A glutamine in a loop of the Costars domain-containing protein from Sar lay at the centre of this site, where the heavy and light chains of an antibody Fv met. The structures and binding effects described here all came from calculation, not experiment.

Target: MQDKINDEIEELKKDIQRLGKKNTLGKFSVPFGQLFDDEKAQQYYEALVGTLKAAKKQGVVDFQGQILLKGQHDKIEIILNQE

Starting antibody: VH: DVQLQESGPSLVKPSQTLSLTCSVTGDSVGSSTWSWIRKFPGNRLEYMGYVSEDGNTYYNPSLKSRISITRDTSKNQYYLDLNSVTTEDTATYYCANSPGDYWGQGTLVTVSA VL: DIVLTQSPATLSVTPGNSVSLSCRASQSVYALLHWYQQKSHESPRLLIKFASELQSGIPSRFSGSGSGTDFTLSINSVETEDFGMYFCQQSYNELFTFGGGTKLEIK

The predicted pose of the binder on its target:
């Protein structure tokens, strides 16, 4: 349901702030691999990559590229645009 | 550290299925993304496809009707099946992890009558 | 498909000299561009990831630069073990592609 995805996007904001650090523009940022490997995130998100893509579509986060694959894209920064 | 090794036949007849195994040690097949890549005569590399940690696959569209990538997490192996091969499929086949810092040694597969 | 065009196709160099290898993408891949070396009878070896991140264990004479569509691999003071093929590869979209390669050979 859309309500579940929206709940996950709100929690994603908290998790990025918890795990991440402010970048030079003052926005929280966390590497994808670090977010993926986080124990709480692994238990909470049903499909973390799907939640991240939805959050990007809503303007809540940004990241480079069209896909996020565990391993390949671990170093891609997930940037929080809307706290 | 992580090691990958390809195994399978070196000679396959046209129209048959090319089947290869990648055996992985030092990491879990179920925890990352694993790829098949081939190198044609003439030094052209082609990314054939990959299987991600959740078991989903992506296949190069040029191969989509012929390729299957599967895995067995209990054996820590993943596999390539390429159906209906022709001589154009003659290449050295590599397995690799998705960031590309670990590769198998490569296996030459010749498709010939 | 994102096409990666590498130039020159062949680069002849005397050891000790420095070289630059070019990779140009048919559309922006941002920084999602990686460089590999492949010597005769060996598997590809990752040199640079994300345009400029030197892979662990790779000599510091290798460096990468660029973003978007234009990327460069630089080798300062080429050594005899550096001769071989060099490939760029993009991971921007689902279909990963390689460039056609540059052969680095002794002059």
């Amino acid at each position: 349901m859309q309500d579940k995805i929206n709940d996950e996007i709100e929690e994603l904001k908290k998790d990025i702030q918890r795990l991440g650090k402010k970048n030079t523009l003052g926005k929280f940022s966390v590497p994808f691999g670090q977010l993926f490997d986080d124990e709480k995130a692994q238990q909470y998100y049903e499909a973390l990559v799907g939640t991240l893509k939805a959050a990007k579509k809503q303007g809540v986060v940004d990241f480079q590229g069209q896909i996020l694959l565990k391993g390949q894209h671990d170093k891609i920064e997930i940037i929080l645009n809307q706290e | 550290d992580v090691q990958l090794q390809e195994s399978g036949p070196s000679l396959v007849k046209p129209s048959q299925t090319l089947s290869l195994t990648c055996s992985v040690t030092g990491d879990s097949v179920g925890s990352s993304t694993w790829s098949w890549i081939r190198k044609f005569p003439g030094n052209r590399l082609e990314y054939m496809g990959y299987v991600s940690e959740d078991g989903n696959t992506y296949y190069n569209p040029s191969l989509k009707s012929r390729i299957s990538i599967t895995r067995d997490t209990s054996k820590n192996q993943y596999y390539l099946d390429l159906n209906s091969v022709t001589t154009e499929d003659t290449a050295t086949y590599y397995c690799a992890n998705s960031p590309g810092d670990y590769w198998g040694q490569g296996t030459l597969v010749t498709v010939s009558a | 498909d994102i096409v990666l065009t590498q130039s020159p196709a062949t680069l002849s160099v005397t050891p000790g000299n420095s070289v630059s290898l070019s990779c140009r993408a048919s559309q922006s891949v941002y920084a999602l561009l990686h460089w590999y070396q492949q010597k005769s009878h060996e598997s590809p070896r990752l040199l640079i990831k994300f345009a400029s991140e030197l892979q662990s264990g790779i000599p510091s004479r290798f460096s990468g630069s660029g973003s978007g569509t234009d990327f460069t691999l630089s080798i300062n003071s080429v050594e005899t073990e550096d001769f071989g093929m060099y490939f760029c590869q993009q991971s921007y979209n689902e279909l990963f592609t390689f460039g056609g390669g540059t052969k680095l050979e002794i002059k």

That glutamine, Gln72, belonged to a stretch running from Gln64 to Ile76, which formed the site together with helical Phe36. Antibody residues carry H: or L: and are numbered sequentially along each chain; target residues have no prefix. Each round was compared with the parent, the best design up to that point.

## Round 1: H:S32Y and L:F96I

H:S32Y replaced a serine that grazed Lys70 and Gly71, and L:F96I a ring resting against Ile67, Leu69 and Gln72. Predicted binding was sharply reduced. The variant could not be placed reliably, leaving no contacts to explain the loss.

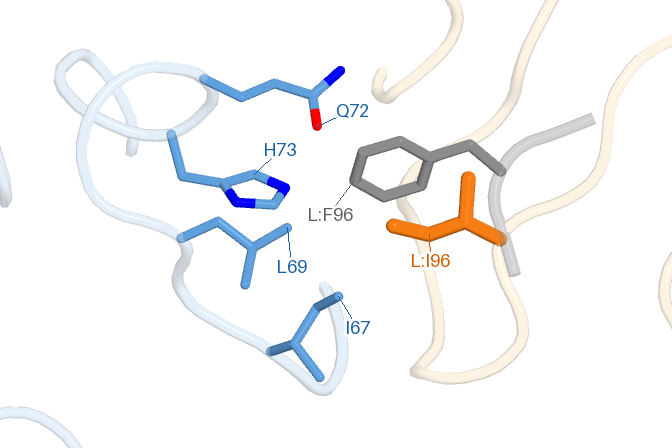
L:F96I beside Ile67, Leu69, Gln72 and His73, with the old side chain gray, the new one orange and target residues blue. The close-ups each come from a single predicted structure, whose polar contacts are dashed; the description keeps to bonds found in a majority of the models.

## Round 2: L:A31T and L:S91D

L:A31T changed an alanine at the edge of Gln64. L:S91D changed a serine that lay against Gln72 and hydrogen-bonded to His73 through its backbone. The predicted effect was positive, and this became the parent.

L:Thr31 hydrogen-bonded to Gln64, while L:Asp91 kept the old contacts and added hydrogen bonds to Gln72 and His73. An unfavorable approach of L:Lys49 to Lys75 also disappeared. Better pairing of polar groups probably helped, though neither substitution could be credited alone.

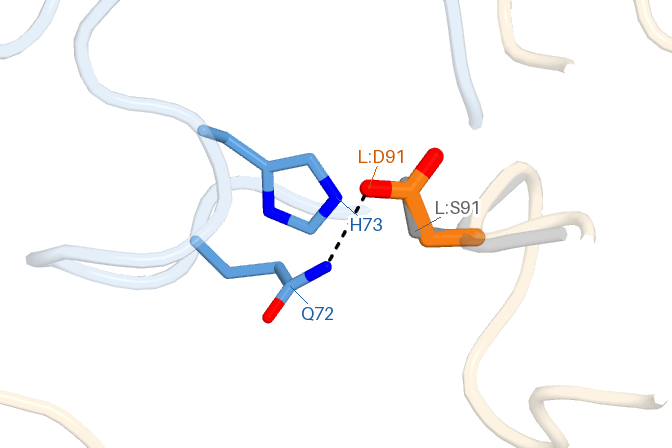
L:S91D with Gln72 and His73.

## Round 3: L:T31A and L:F96H

L:T31A removed the hydroxyl beside Gln64, and L:F96H altered the ring touching Ile67, Leu69 and Gln72. The modelled interaction got weaker.

L:Ala31 held Gln64 only through its backbone. The histidine hydrogen-bonded to Gln72 but gave up the nonpolar packing, and H:Ser98 lost its contacts. The new bond apparently did not repay these losses.

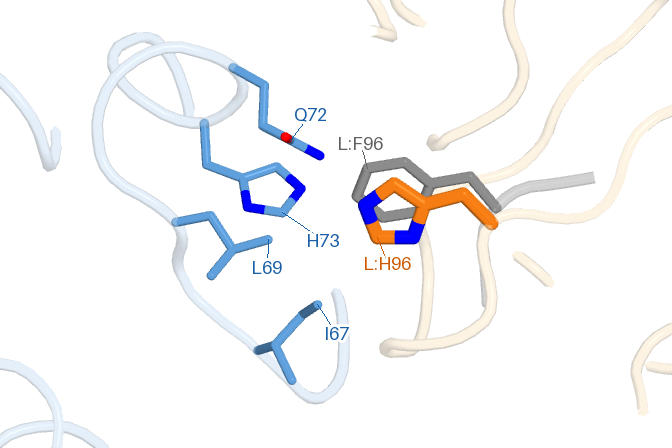
L:F96H with Ile67, Leu69, Gln72 and His73.

## Round 4: L:Y30F and L:F50P

L:Y30F took the hydroxyl from a tyrosine lying on Gln64, while L:F50P removed a ring covering Lys75 and Ile76. Predicted binding was essentially unchanged, and the parent stayed.

L:Phe30 still lay on Gln64, but the proline made no lasting contact. New contacts, from L:Lys49 to the Gln72 backbone and from L:Glu53 to Lys75, may have compensated.

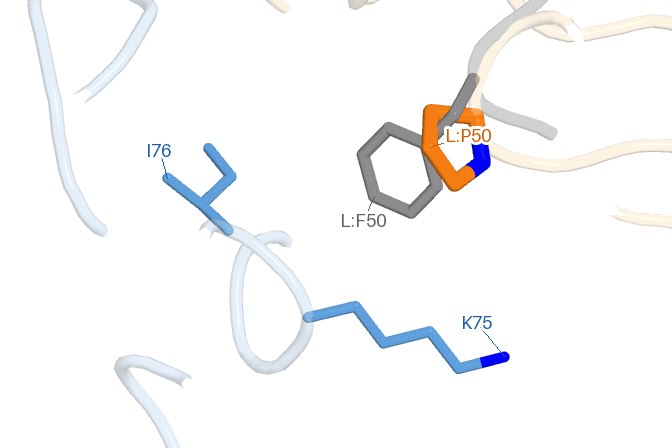
L:F50P with Lys75 and Ile76.

## Round 5: H:S98T and L:F96S

H:S98T added a methyl to a serine that fitted against Gly71 and hydrogen-bonded to Gln72. L:F96S removed the ring from Ile67, Leu69 and Gln72. By the model, this variant was far less likely to bind.

The threonine kept only a bond to Gln72 through its backbone, L:Ser96 had no stable partner, and L:Asp91 lost part of its hold. Crowding on one side of Gln72 and a gap on the other were both plausible causes.

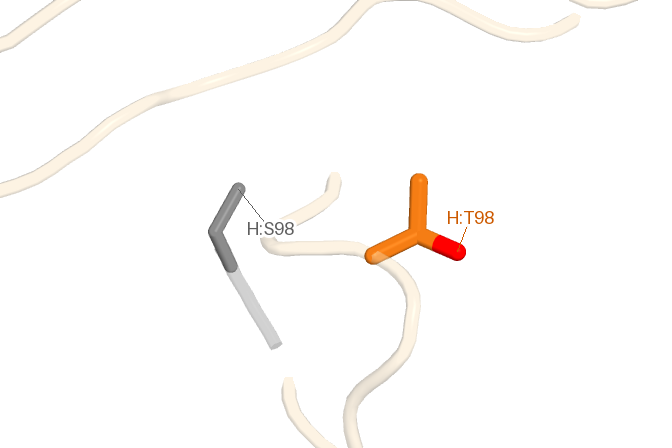
H:S98T, with the old binder laid onto the new pose and no target residue near enough to draw.

## Round 6: L:E94Y and L:F96L

L:E94Y and L:F96L changed residues that both touched Ile67, the phenylalanine also reaching Leu69 and Gln72. The predicted effect was strongly negative. No trustworthy pose emerged, so the cause remained open.

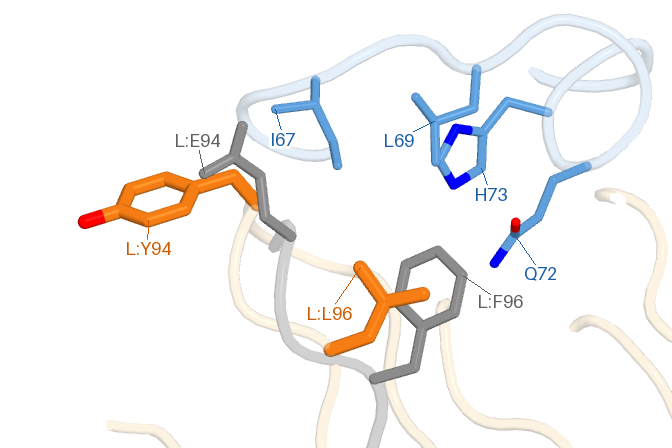
L:E94Y and L:F96L with Ile67, Leu69, Gln72 and His73.

## Round 7: H:S98I

H:S98I put a branched hydrocarbon in place of the serine against Gly71 and Gln72. It was predicted to weaken binding greatly.

The isoleucine only brushed Gln72. H:Thr33 lost its backbone-to-backbone bond with Lys70, and H:Glu53 left Phe36 and Lys70. This spread of damage suggested that the larger side chain displaced the heavy chain from the loop.

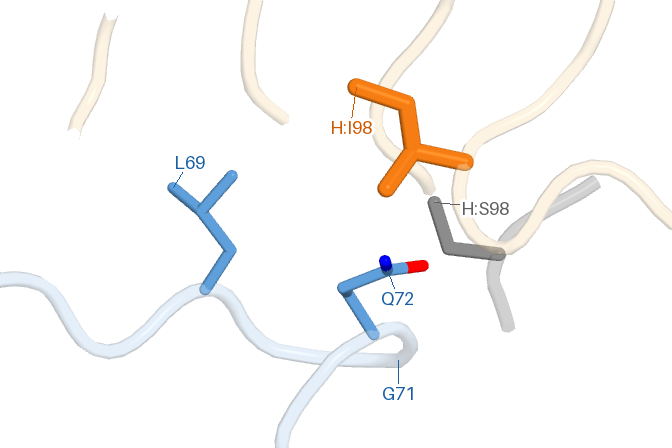
H:S98I with Leu69, Gly71 and Gln72.

## Round 8: H:T33V

H:T33V swapped a hydroxyl for a methyl in a residue that hydrogen-bonded to the Lys70 backbone through both side chain and main chain. The modelled interaction became much weaker.

The valine lay against Leu69, but the bonds to Lys70 were gone, and neighboring contacts with Lys70, Gly71 and Gln72 lapsed. In this setting, the nonpolar contact seemed a poor exchange.

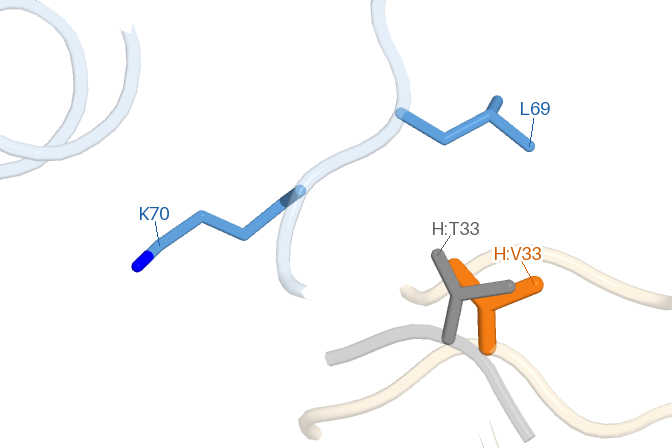
H:T33V with Leu69 and Lys70.

## Round 9: H:T33V and H:S52A

H:T33V again replaced the threonine bonded to Lys70, now with H:S52A at a serine that just reached Leu69. Predicted binding was improved, and both were carried forward.

The valine now touched Gln72 as well as Leu69. H:Tyr58 took over Ile67 from L:Glu94 and L:Phe96, and H:Ser98 lost its hydrogen bond to Gln72. Only H:S52A separated this variant from that of round 8, yet the alanine itself hardly met the target. Removing its hydroxyl perhaps let the valine settle into a more uniformly nonpolar patch.

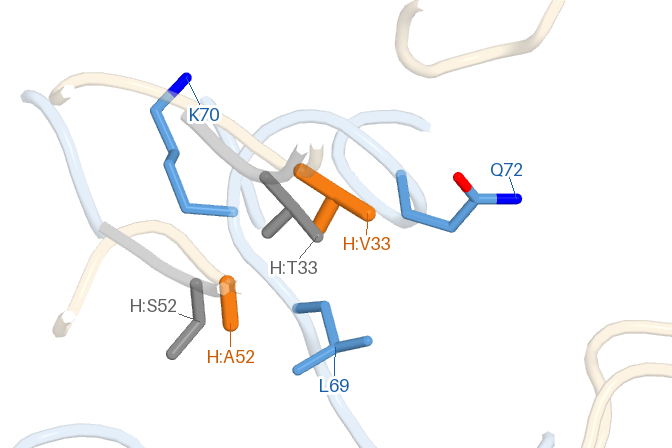
H:T33V and H:S52A with Leu69, Lys70 and Gln72.

## Round 10: H:S98I and L:N93D

H:S98I enlarged the serine beside Gly71 and Gln72, and L:N93D put a charge on an asparagine resting against Gln66. The pair had a large negative predicted effect.

The isoleucine reached Leu69 and Gln72, but H:Val33 lost both, and the aspartate only skimmed Gln66 and Ile67. Displacement by isoleucine would fit round 7, although the aspartate may have contributed.

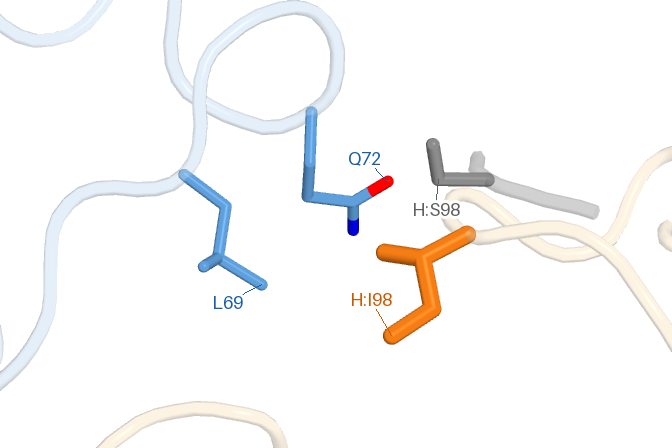
H:S98I with Leu69 and Gln72, the old binder laid onto the new pose.

## Round 11: H:S32G and H:S98N

H:S32G removed a side chain on the fringe of Lys70 and Gly71, while H:S98N lengthened the one against Gly71 and Gln72. The model made binding far less likely. It offered no dependable pose from which to read a reason.

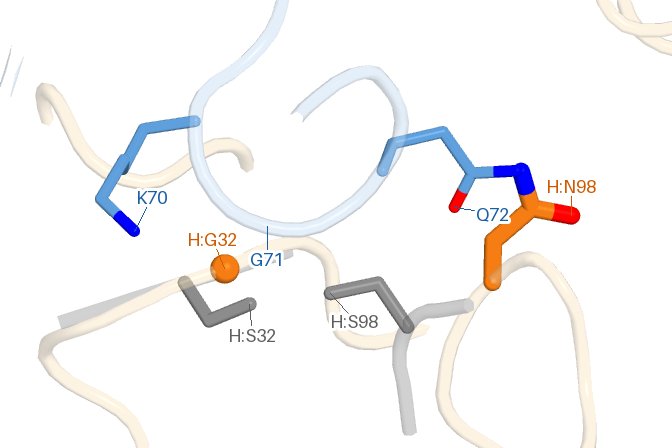
H:S32G and H:S98N with Lys70, Gly71 and Gln72, the variant laid onto the earlier design's pose.

## Round 12: L:Y30E

L:Y30E exchanged the tyrosine on Gln64 for a flexible acid. This was predicted to strengthen binding, and the variant became the parent.

The glutamate still leaned on Gln64 and also hydrogen-bonded to the Gly65 backbone, while L:Thr31 drew against Gln64. The ring was evidently dispensable, and a carboxylate able to accept a bond from a backbone NH probably suited this polar edge better.

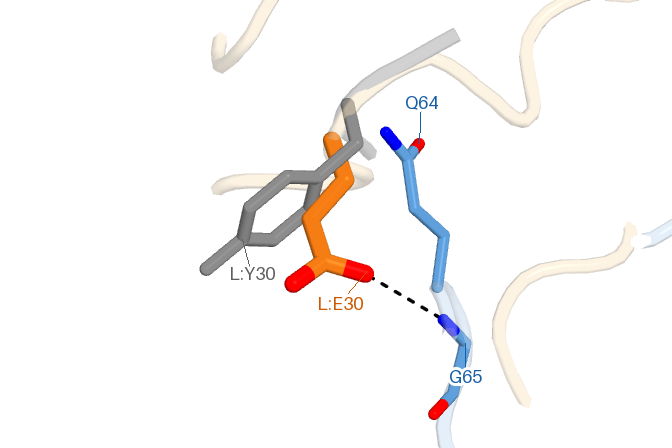
L:Y30E with Gln64 and Gly65.

## Round 13: H:A52S and H:S98N

H:A52S restored the hydroxyl at a position just touching Leu69, and H:S98N replaced the serine against Gly71 and Gln72. Predicted binding was greatly reduced.

The asparagine hydrogen-bonded to Gln72, but H:Val33 lost that residue and the light chain loosened around Lys75 and Ile76. The larger amide may have been responsible, as may the return of the H:Val33 and H:Ser52 combination from round 8.

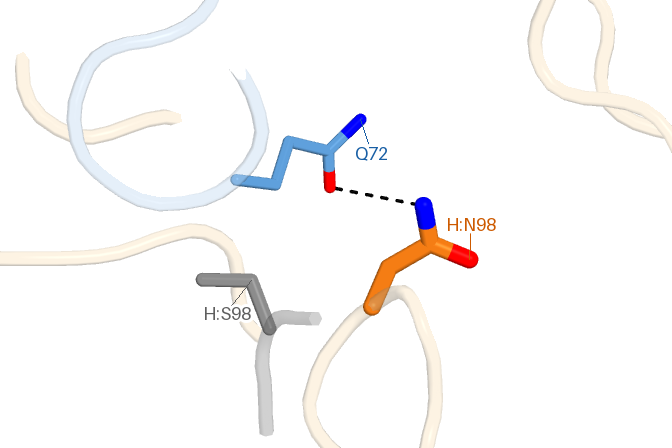
H:S98N with Gln72, the old binder laid onto the new pose.

## Round 14: H:S98N and L:F96M

H:S98N and L:F96M changed residues that both lay against Gln72, the serine also touching Gly71. The modelled interaction weakened severely.

Both new side chains made only glancing contacts, the asparagine with Leu69 and Gln72, the methionine with Ile67 and Leu69. H:Val33 lost Gln72 too, suggesting that the fit around the glutamine had been disturbed.

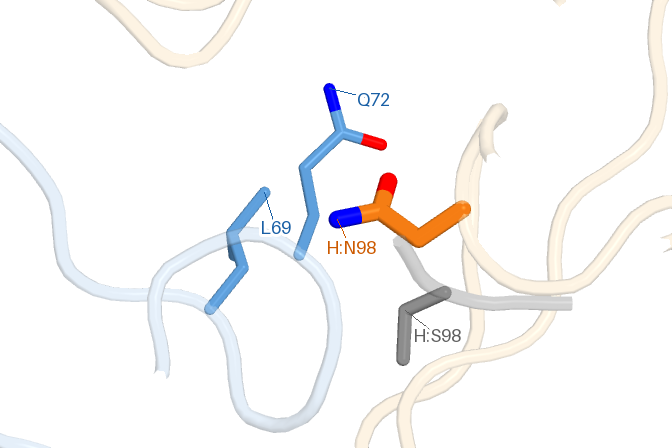
H:S98N with Leu69 and Gln72, the old binder laid onto the new pose.

## Round 15: H:V33I

H:V33I extended the valine on Leu69 and Gln72 by one carbon. The predicted effect was neutral, so valine was retained.

The isoleucine kept Gln72, L:Phe96 took up Leu69, and H:Ser98 left Gly71. Contacts appeared to be redistributed without net gain.

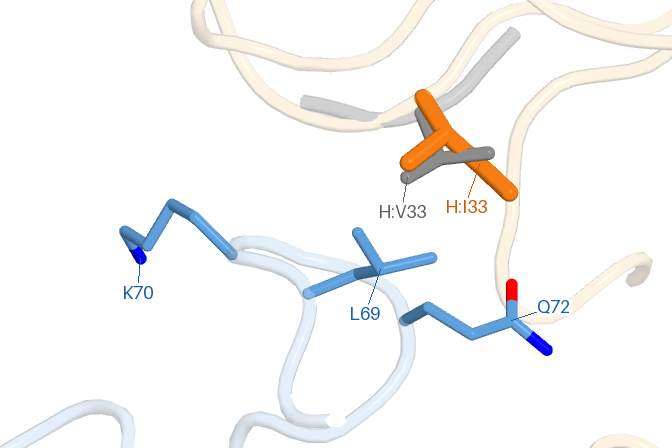
H:V33I with Leu69, Lys70 and Gln72.

## Round 16: H:S32A

H:S32A removed the hydroxyl from the serine bordering Lys70 and Gly71. Predicted binding stayed about the same, and the parent was kept. The alanine was just as peripheral, implying that the hydroxyl contributed little.

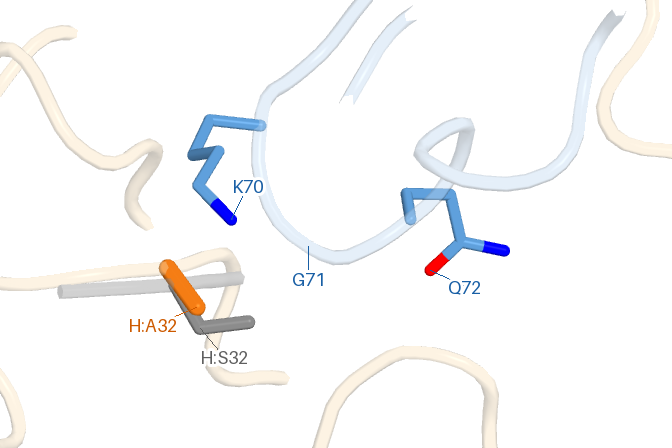
H:S32A with Lys70, Gly71 and Gln72.

## What the target wanted

The best design, from round 12, carried H:T33V, H:S52A, L:Y30E, L:A31T and L:S91D. Its interface was modelled with confidence, and its predicted binding was much improved over the start.

Final antibody: VH: DVQLQESGPSLVKPSQTLSLTCSVTGDSVGSSVWSWIRKFPGNRLEYMGYVAEDGNTYYNPSLKSRISITRDTSKNQYYLDLNSVTTEDTATYYCANSPGDYWGQGTLVTVSA VL: DIVLTQSPATLSVTPGNSVSLSCRASQSVETLLHWYQQKSHESPRLLIKFASELQSGIPSRFSGSGSGTDFTLSINSVETEDFGMYFCQQDYNELFTFGGGTKLEIK

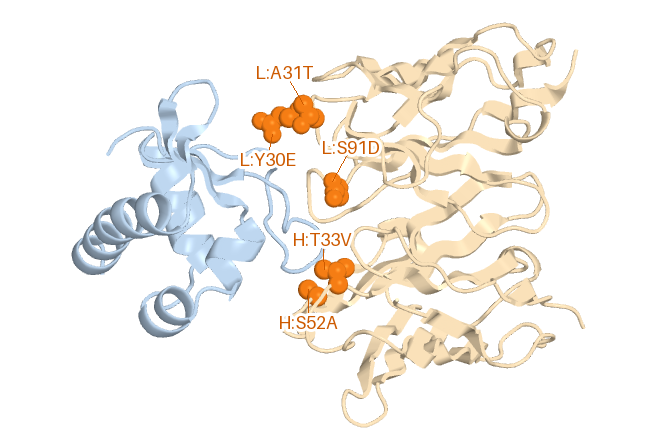
The final complex, with the target pale blue, the binder pale orange and side chains that differ from the start as orange spheres.

The predictions favored a close fit around Gln72, with a small serine at H:98, phenylalanine at L:96, and aspartate at L:91 bonding to Gln72 and His73. Beside Leu69 they favored valine or isoleucine at H:33, with alanine at H:52 and H:Tyr50 alongside. At Gln64 and Gly65 they preferred hydrogen-bonding side chains, glutamate at L:30 and threonine at L:31.

Other contacts completed the modelled interface without being tested singly. L:Tyr92 paired with the Gln66 backbone, L:Leu32 and L:Phe50 covered Ile76, L:Glu53 formed a salt bridge with Lys75, and H:Glu53 lay against Phe36 and Lys70.

The predictions argued against enlarging H:Ser98 and against pairing H:Val33 with H:Ser52. They also disfavored every variant lacking L:Phe96, although each of those carried another substitution as well.